# Fitting an antibody to an acidic face of a GNAT acetyltransferase

This site on a GNAT-family acetyltransferase from Abiotrophia posed a mixed chemical problem. Acidic side chains, which are costly to strip of water, lay among hydrophobic patches and exposed backbone, and an antibody Fv had to accommodate them all. Every structure and outcome here was predicted by computer, and no binding was measured.

Target sequence: MPDKQDVEVIIRQAEVGDARAILGMLSQIRQESPYVVLADNADDVEAQVTIIEQYDQHPHALMLVSEVDGQLVGFATVQPQNLPALAHVAEIGVCLIAEYWGYGIGSLLMETMLDFAQEVGLRVLHLEVIADNLPAIGLYKKFDFQERGRLTQRVARGGRYYDTILMEHVLRDADQ

Starting Fv: VH: EVQLQQSGTVLARPGASVKMSCEASGYSLTKYTVHWVKQRPGQGLEWIGAIFTIIGNASYIQKFKGKAKLTAVTSTTSVYMELSSLTNEDSAVYYCTLREGIAGDPYWGQGTLVTVSA VL: EIVLTQSPVTLSVTPGDSVSLSCRASRDLSYFLHWFQQTSHESPRLLIKYASTLESGIPSRFSGSGSGTDFTLSINSVETEDFGMYFCQQRADSKHTFGGGTKLEIK

A model of the two together, with the target as the first chain:
């Protein structure tokens, strides 16, 4: 096993050239865990290109990838609502290839999303996470996300039903 | 319209360092990546690296690791590149470019000429 | 790191000639390959994006083709303003490398 303490991690915006690699990474993540709650936008590279473009064009949206030695290993999004009354709110998501948990990559993705959200004037970030996904819940709690509710049997997968936890983080505006 | 203004010509001696700037204007720049490109006189374009300005995280092609250092100041439109341990091989024009959307044209700065001579 | 090999290195032609410039990649780029022109001391200008899409404002005598690892820039009836350098650039990964360039010069 290589020593991963010295792994160089790059956090950056997704680009259209990443489309195929993102789909491959997400497919691997779905195979590794039943707990990833992401829209499955088909295996079509062109659909993924369109999604990347949409995130790039929206001033309150962000799509991040994390890279180790040229391989995409993590994915994170800030997804705003389209309704003007909700323009100050965004949903976030984070996922990583299992091999790369435990190196602080999730924390770097969270830091980047929080910094972005603060800069663009978002006021509340929220997420929905499967209740059994304890590593993800731990990461969100580390960044001061608070549980606000539980939805019963929200997700069906593999003949099982899973509760989800609603969590949010209220961004502190530096209104000083 | 986005405009990129780069700092002026630099004359330097071998072994010195130089720091040049690239300032973007004319756009609300909350998430963007600045790329840097080298061109020696009469030669081709070399991609050096890029910096995602929100986190200040930079990536480099292997040739420029340790040679170039990209920095950005959070909440500003300025990005910097420092070249260290200069040699004659570093004499070139250095361009910054800003990506306009994922499908659009990059905007190019006017270039910064660096001349390294004894 | 993705390597782009452009050929020929130099192409000498008379105005009115039609030419093709090659760019070959060390791995599959799909269509994430762009072509730039540089005709003097000015910054490069984008001609073709995504292998075959002509950039707005670029004359229709320029066209691009190819996918995967083999790409071609074609100039139908070269005009005097077309002489200069042509570069391909890949954006299929995070390190947006360029080819070595092709010099189009007057014969």
């Amino acid at each position: 096993m290589p020593d991963k303490q010295d792994v160089e991690v790059i956090i950056r915006q997704a680009e259209v050239g990443d489309a195929r690699a993102i789909l491959g990474m997400l497919s691997q993540i779905r195979q590794e865990s039943p707990y990833v709650v992401l829209a499955d936008n088909a295996d079509d590279v062109e659909a993924q290109v369109t999604i990347i473009e949409q995130y790039d064009q929206h001033p309150h949206a962000l799509m991040l990838v994390s890279e180790v030695d040229g391989q995409l290993v993590g994915f994170a999004t800030v997804q705003p609502q389209n309704l003007p009354a909700l323009a100050h709110v965004a949903e976030i998501g984070v996922c990583l290839i299992a091999e790369y948990w435990g190196y602080g990559i999730g924390s770097l993705l969270m830091e980047t999303m929080l910094d972005f959200a603060q800069e663009v004037g978002l006021r509340v970030l929220h997420l929905e996470v499967i209740a059994d996904n304890l590593p993800a819940i731990g990461l969100y709690k580390k960044f001061d996300f608070q549980e606000r509710g539980r939805l019963t049997q929200r997700v069906a997968r593999g003949g099982r039903y899973y509760d989800t936890i609603l969590m949010e983080h209220v961004l502190r505006d530096a209104d000083q | 319209e986005v405009q990129l203004q780069q700092s002026g010509t630099v004359l330097a001696r071998p072994g010195a360092s130089v720091k040049m700037s690239c300032e973007a204007s004319g756009y609300s720049l909350t998430k963007y990546t600045v790329h840097w490109v080298k061109q020696r006189p009469g030669q081709g374009l070399e991609w050096i690296g890029a910096i995602f300005t929100i986190i200040g995280n930079a990536s480099y092609i292997q040739k420029f690791k340790g040679k170039a250092k990209l920095t950005a100041v959070t909440s500003t439109t300025s990005v910097y590149m420092e070249l260290s341990s200069l040699t004659n091989e570093d004499s070139a024009v250095y361009y910054c470019t800003l990506r306009e959307g994922i499908a659009g044209d990059p905007y190019w700065g006017q270039g910064t000429l660096v001349t390294v001579s004894a | 790191e993705i390597v782009l090999t452009q050929s020929p290195v130099t192409l000498s032609v008379t105005p009115g000639d039609s030419v093709s410039l090659s760019c070959r990649a060390s791995r599959d780029l799909s269509y994430f390959l762009h072509w730039f022109q540089q005709t003097s001391h000015e910054s490069p200008r984008l001609l073709i994006k995504y292998a075959s899409t002509l950039e707005s404002g670029i004359p229709s005598r320029f066209s691009g083709s190819g996918s995967g690892t083999d790409f071609t820039l074609s100039i139908n009836s070269v005009e005097t303003e077309d002489f200069g350098m042509y570069f391909c650039q890949q954006r299929a990964d995070s390190k947006h490398t360029f080819g070595g360039g092709t010099k189009l010069e007057i014969k």

Residues are numbered sequentially along each chain, with the antibody's marked heavy or light. Each round mutated the working design, meaning the best one so far, and was compared with it.

## Round 1: heavy N57S+A103T

Heavy N57S+A103T ranked better and became the working design. Heavy S57 kept the asparagine's hydrogen bond to the backbone of target I11. In CDR-H3, where alanine had made no steady contact, heavy T103 hydrogen-bonded to target D56 through both backbone and side chain. Those bonds plausibly helped, although neither mutation was tested alone.

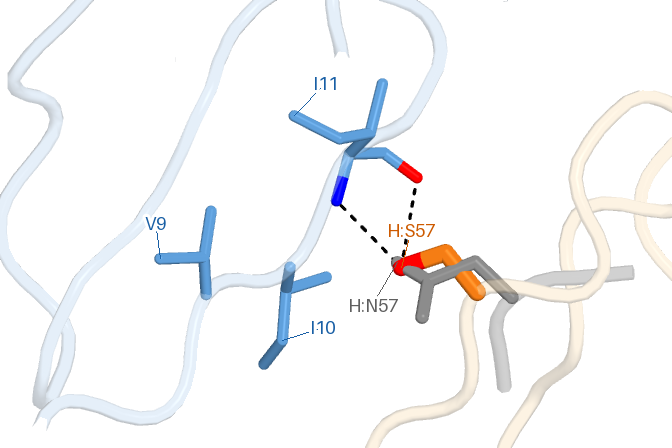
Heavy N57S beside target V9, I10 and I11, with the old side chain gray, the new one orange and the target blue. These views use one predicted model apiece and draw its polar contacts as dashes; some don't hold up in repeat predictions, and the text doesn't count them.

## Round 2: heavy S59L + light S94G

Heavy S59L + light S94G produced a large predicted loss and was dropped. Heavy S59 had rested against target I10, while light S94 had touched target R12 and hydrogen-bonded to E67. The antibody shifted, leaving the leucine and glycine only grazing target R172 and Q118, respectively. Either added bulk or a missing hydroxyl could have unsettled it.

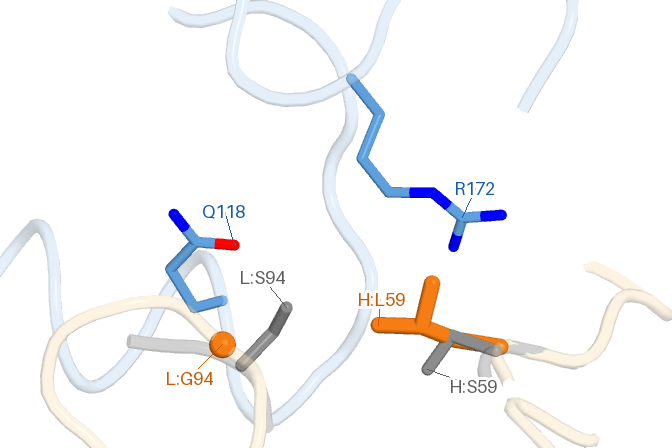
Light S94G and heavy S59L near target Q118 and R172, with the old binder laid onto the new pose.

## Round 3: heavy S59A

Heavy S59A was computed to be unfavorable, so serine stayed. Removing the hydroxyl left this CDR-H2 residue with little contact to target I10, which may have loosened the fit in this design.

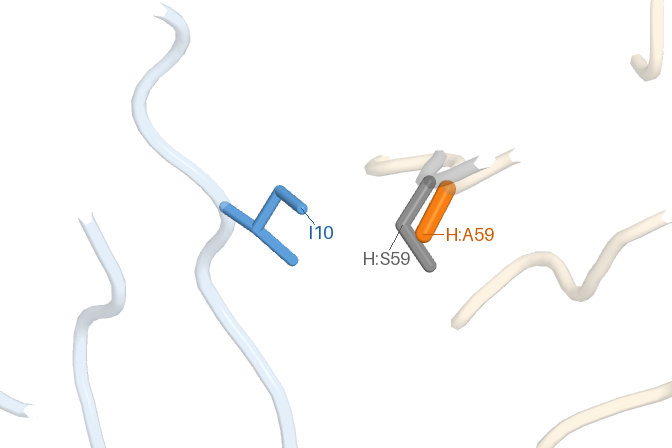
Heavy S59A beside target I10.

## Round 4: light Y50F+S94T

Light Y50F+S94T ranked far worse and was discarded. Light F50 still lay against target V16, and light T94 hydrogen-bonded to both target R12 and E67. Elsewhere, heavy K31 lost contact with target L62, but these changes hardly explained so large a setback.

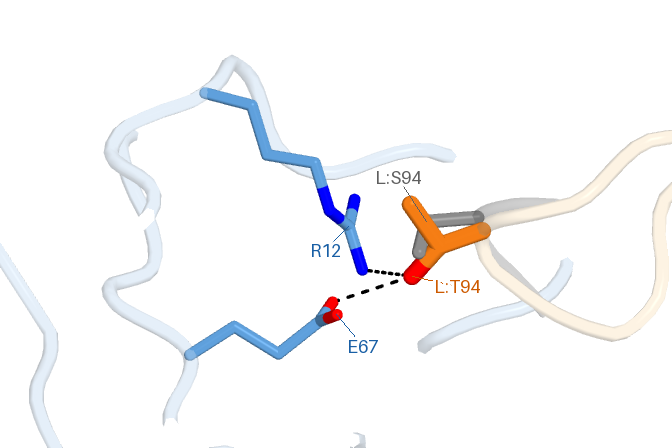
Light S94T with target R12 and E67.

## Round 5: heavy F52L+I55V

Heavy F52L+I55V was expected to reduce affinity and was not kept. Both CDR-H2 side chains shrank: heavy L52 retained target R12 and Q13 but lost L64, while heavy V55 retained target T112 but lost I11. The pair probably filled this partly hydrophobic surface less completely.

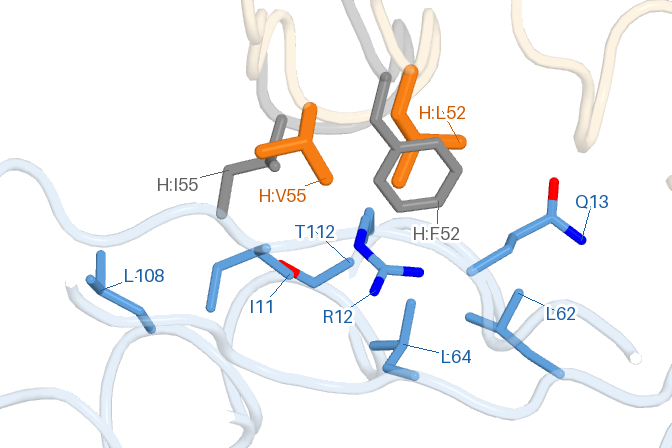
Heavy F52L+I55V among target I11, R12, Q13, L64 and T112.

## Round 6: heavy I102T

Heavy I102T brought a predicted gain and was carried forward. The isoleucine had lain against target E15 and D56, bonding to D56 only through its backbone. Threonine kept that bond, added a side-chain hydrogen bond to D56, and nestled against target Q13 and E15. A polar group likely suited these carboxylates better than a hydrocarbon did.

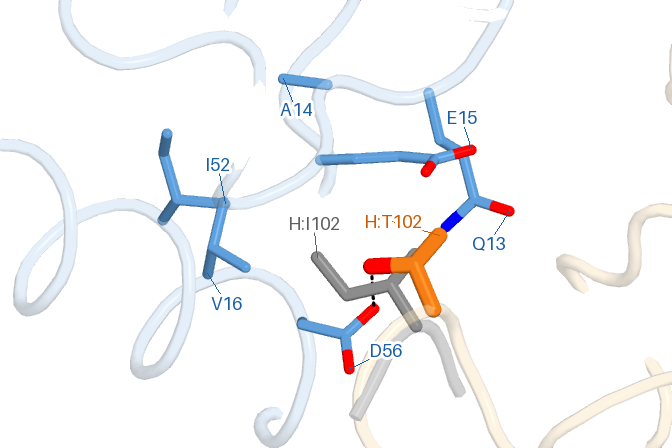
Heavy I102T with target Q13, E15 and D56.

## Round 7: heavy T102I + light T53K

Heavy T102I + light T53K was expected to hurt and was set aside. The restored isoleucine touched target V16, E53, D56 and Q57 but made none of threonine's hydrogen bonds, and light R91 lost its salt bridge to target E15. Light position 53 had no steady contact before or after, so the reversal was the likelier cause, consistent with round 6.

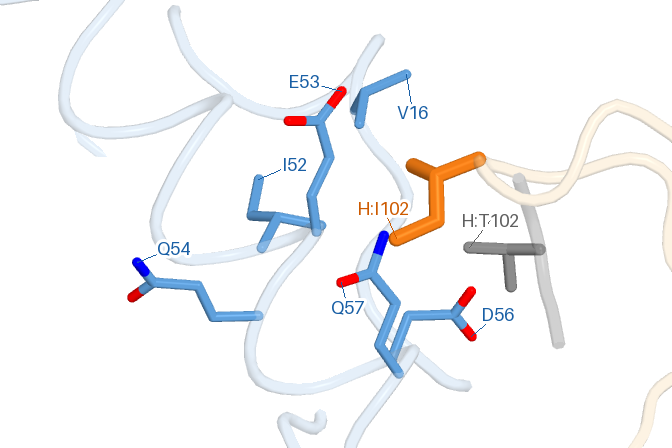
Heavy T102I near target V16, E53, D56 and Q57, with the old binder laid onto the new pose.

## Round 8: heavy F52Y+I54W

Heavy F52Y+I54W ranked worse, leaving the working design unchanged. The tyrosine added a hydrogen bond to target E15, and the tryptophan reached beyond target F116 to E119 and V120. However, heavy T30, K31 and I55 lost their respective contacts with target V120, L62 and I11. The larger side chains may have gained ground at their neighbors' expense.

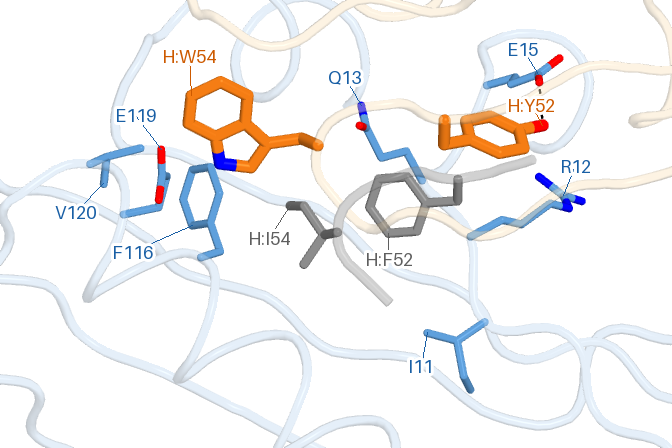
Heavy F52Y+I54W with target R12, Q13, E15, F116, E119 and V120.

## Round 9: heavy Y32V+I55S

Heavy Y32V+I55S was computed to be favorable and was adopted. Heavy S55 kept the isoleucine's contacts with target I11 and T112 and added a hydrogen bond to the I11 backbone, suggesting that a small hydroxyl suited this strand. Heavy position 32 only brushed target Q13 in either form, but neighboring heavy T33 gained a hydrogen bond to it. Meanwhile, the salt bridge from light R91 to target E15 disappeared, and heavy S59 eased off target I10. The credit could not be divided between the mutations.

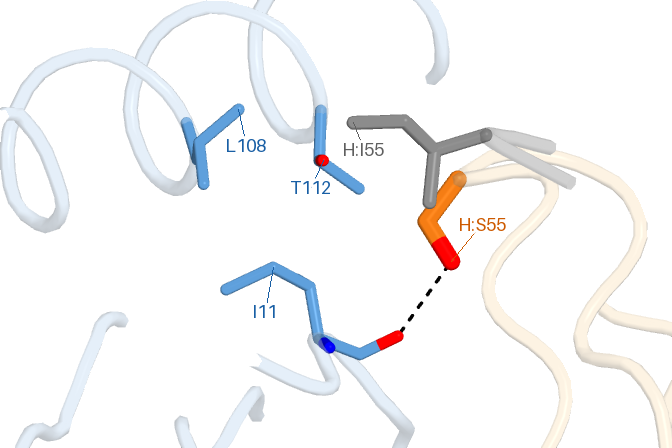
Heavy I55S beside target I11, L108 and T112.

## Round 10: heavy F52I + light S94D

Heavy F52I + light S94D was expected to reduce affinity sharply and was rejected. Without the aromatic ring, heavy position 52 lost target Q13 and L64. Light D94 formed a salt bridge with target R12 but also sat near the negative charge of target E67. Repulsion and poorer packing may both have contributed.

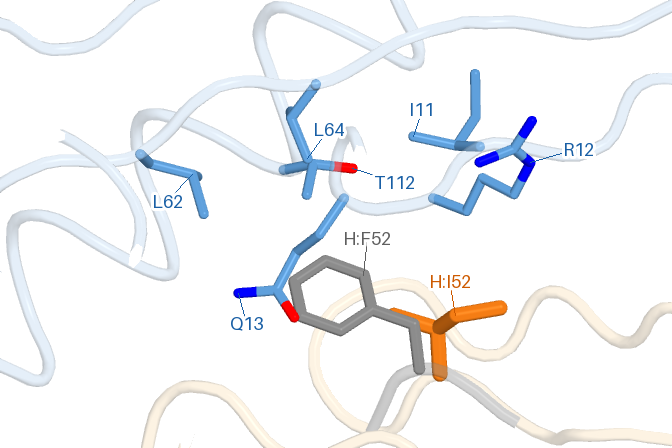
Heavy F52I among target R12, Q13 and L64.

## Round 11: heavy L29F+S57N

Heavy L29F+S57N ranked about level with the working design and was not retained. Heavy position 29 gave up a faint contact with target E119. Heavy N57 matched serine's contacts with target I10 and I11, including the backbone hydrogen bond. This hinted that heavy A103T had mattered more in round 1.

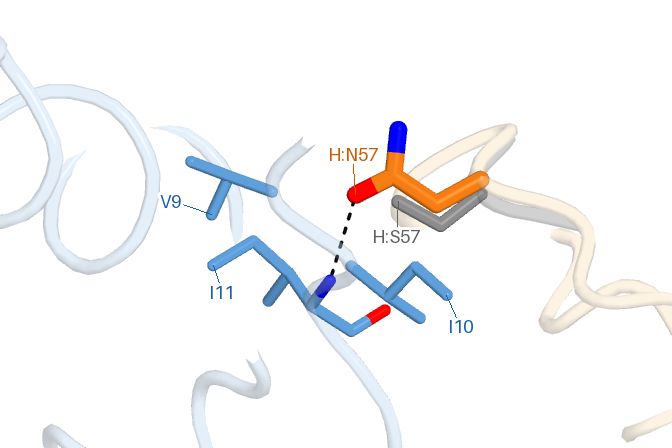
Heavy S57N beside target V9, I10 and I11.

## Round 12: heavy G104N + light F32Y

Heavy G104N + light F32Y was computed to be roughly neutral and was left out. Heavy position 104 still only skimmed target D56. Light Y32 preserved the ring's contacts with target V16 and G17 and added a hydrogen bond to the V16 backbone, which perhaps merely replaced one made with water.

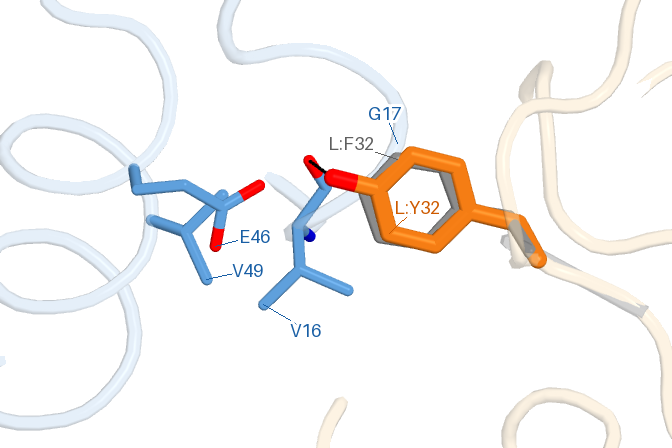
Light F32Y with target V16, G17, E46 and V49.

## Round 13: heavy T33D+S59G

Heavy T33D+S59G gave no clear predicted change and was not adopted. Heavy D33 lost threonine's hydrogen bond to target Q13 and lay near the like-charged target E15. Heavy G59, like serine by this stage, scarcely reached target I10. New contacts from heavy F52 to target I10 and heavy I54 to target L62 may have compensated.

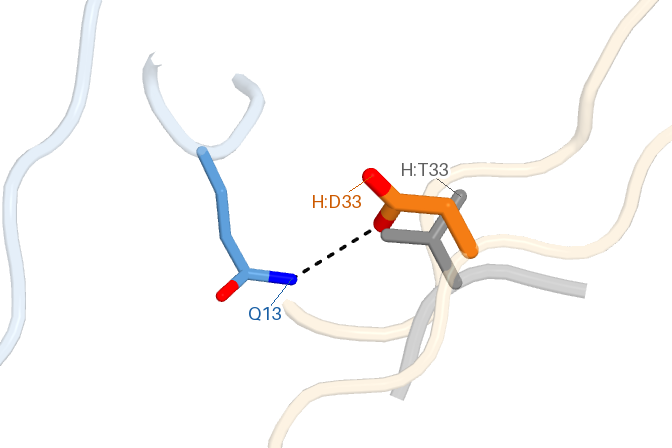
Heavy T33D beside target Q13.

## Round 14: heavy T102K + light Y50S

Heavy T102K + light Y50S was expected neither to help nor to hurt, so the working design stood. The lysine only grazed target Q57, heavy positions 102 and 103 lost their hydrogen bonds to target D56, and light S50 no longer reached target V16. The contacts did not explain this tolerance, though a positive charge near an acidic surface might have offset the losses.

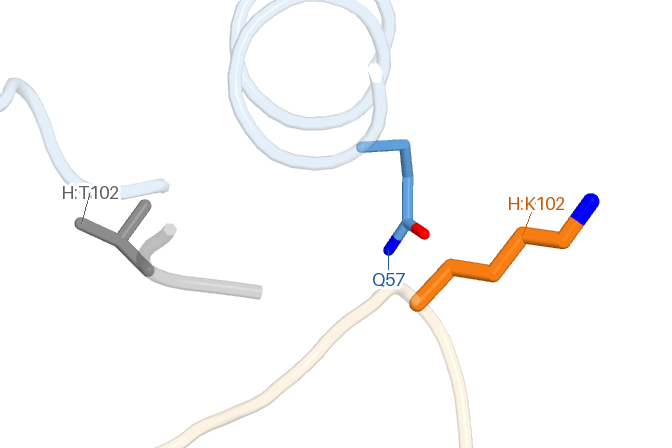
Heavy T102K near target Q57, with the old binder laid onto the new pose.

## Round 15: heavy I54L

Heavy I54L left predicted affinity about the same, and isoleucine stayed. Leucine kept target D115 and F116 and picked up T112, which heavy S55 relinquished. The patch apparently accepted either aliphatic shape.

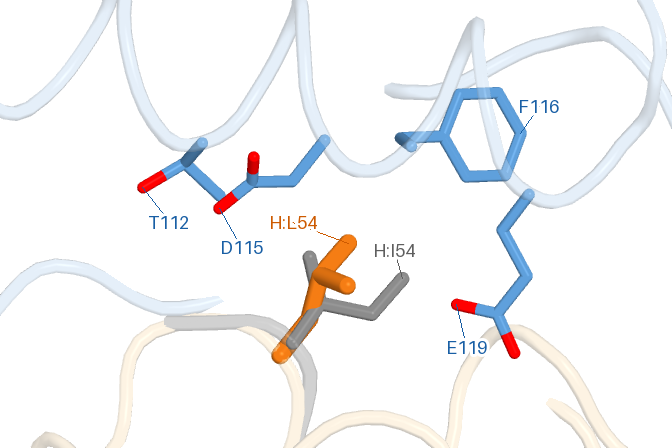
Heavy I54L with target T112, D115, F116 and E119.

## Round 16: heavy G101Y + light A92Y

Heavy G101Y + light A92Y resulted in a predicted loss and was dropped. Light position 92 remained at the fringe, near target G17. Heavy Y101 reached target P59, where glycine had only brushed Q13 and D56, but heavy T102 lost its contacts with target Q13 and E15 and its backbone bond to D56. The CDR-H3 conformation may have depended on glycine's small size or flexibility.

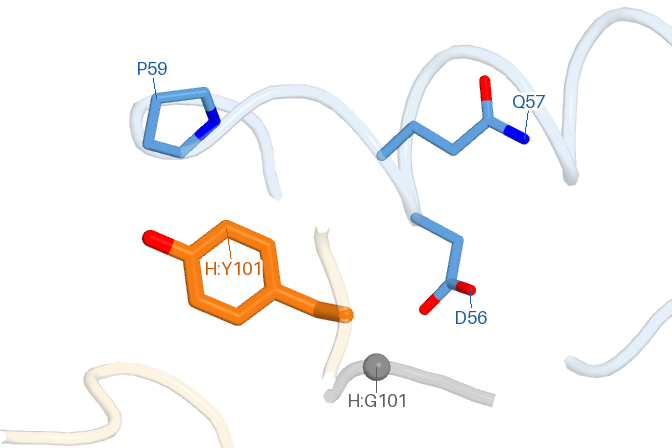
Heavy G101Y near target D56, Q57 and P59, with the old binder laid onto the new pose.

## The final design and what the target favored

The best design came from round 9 and carried heavy Y32V+I55S+N57S+I102T+A103T, with the light chain unchanged. It ranked far better than the start, and its interface was predicted with confidence.

Final Fv: VH: EVQLQQSGTVLARPGASVKMSCEASGYSLTKVTVHWVKQRPGQGLEWIGAIFTISGSASYIQKFKGKAKLTAVTSTTSVYMELSSLTNEDSAVYYCTLREGTTGDPYWGQGTLVTVSA VL: EIVLTQSPVTLSVTPGDSVSLSCRASRDLSYFLHWFQQTSHESPRLLIKYASTLESGIPSRFSGSGSGTDFTLSINSVETEDFGMYFCQQRADSKHTFGGGTKLEIK

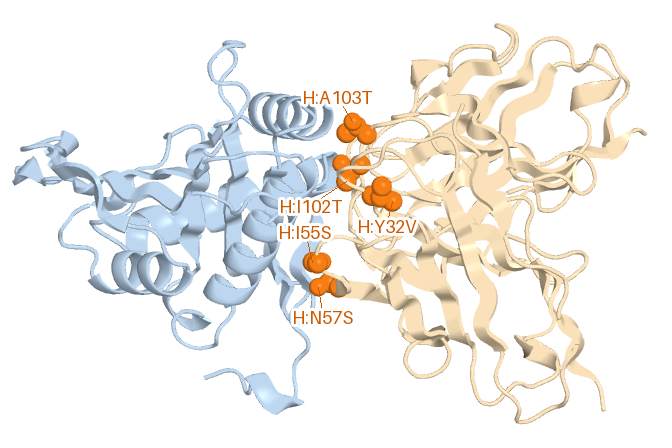
The final complex, with the target pale blue, the binder pale orange and side chains that differ from the start as orange spheres.

The predictions favored small hydroxyl side chains facing backbone and carboxylates. Heavy S55 and S57 bonded to the backbone of target I11, and heavy T102 and T103 to target D56. Only heavy I102T was shown to be favorable on its own, and other polar residues were tolerated in paired mutations: asparagine at heavy 57 and lysine at heavy 102.

Around these, the modelled interface used heavy F52 as an aromatic cover for target R12, Q13 and L64, and isoleucine or leucine at heavy 54 against target F116. Heavy K31, never varied, bonded to the target backbone around D56. Light Y31, F32 and Y50 supplied rings near target E46, G17 and V16, while light H96 bonded to target E15.

The predictions argued against isoleucine at heavy 102 and alanine at heavy 59. Every pair that replaced heavy F52, heavy G101 or light S94 also ranked worse, those involving S94 by a wide margin, so these residues seemed best left alone. Above all, an added contact was no guarantee of a predicted gain, especially when neighboring residues lost theirs.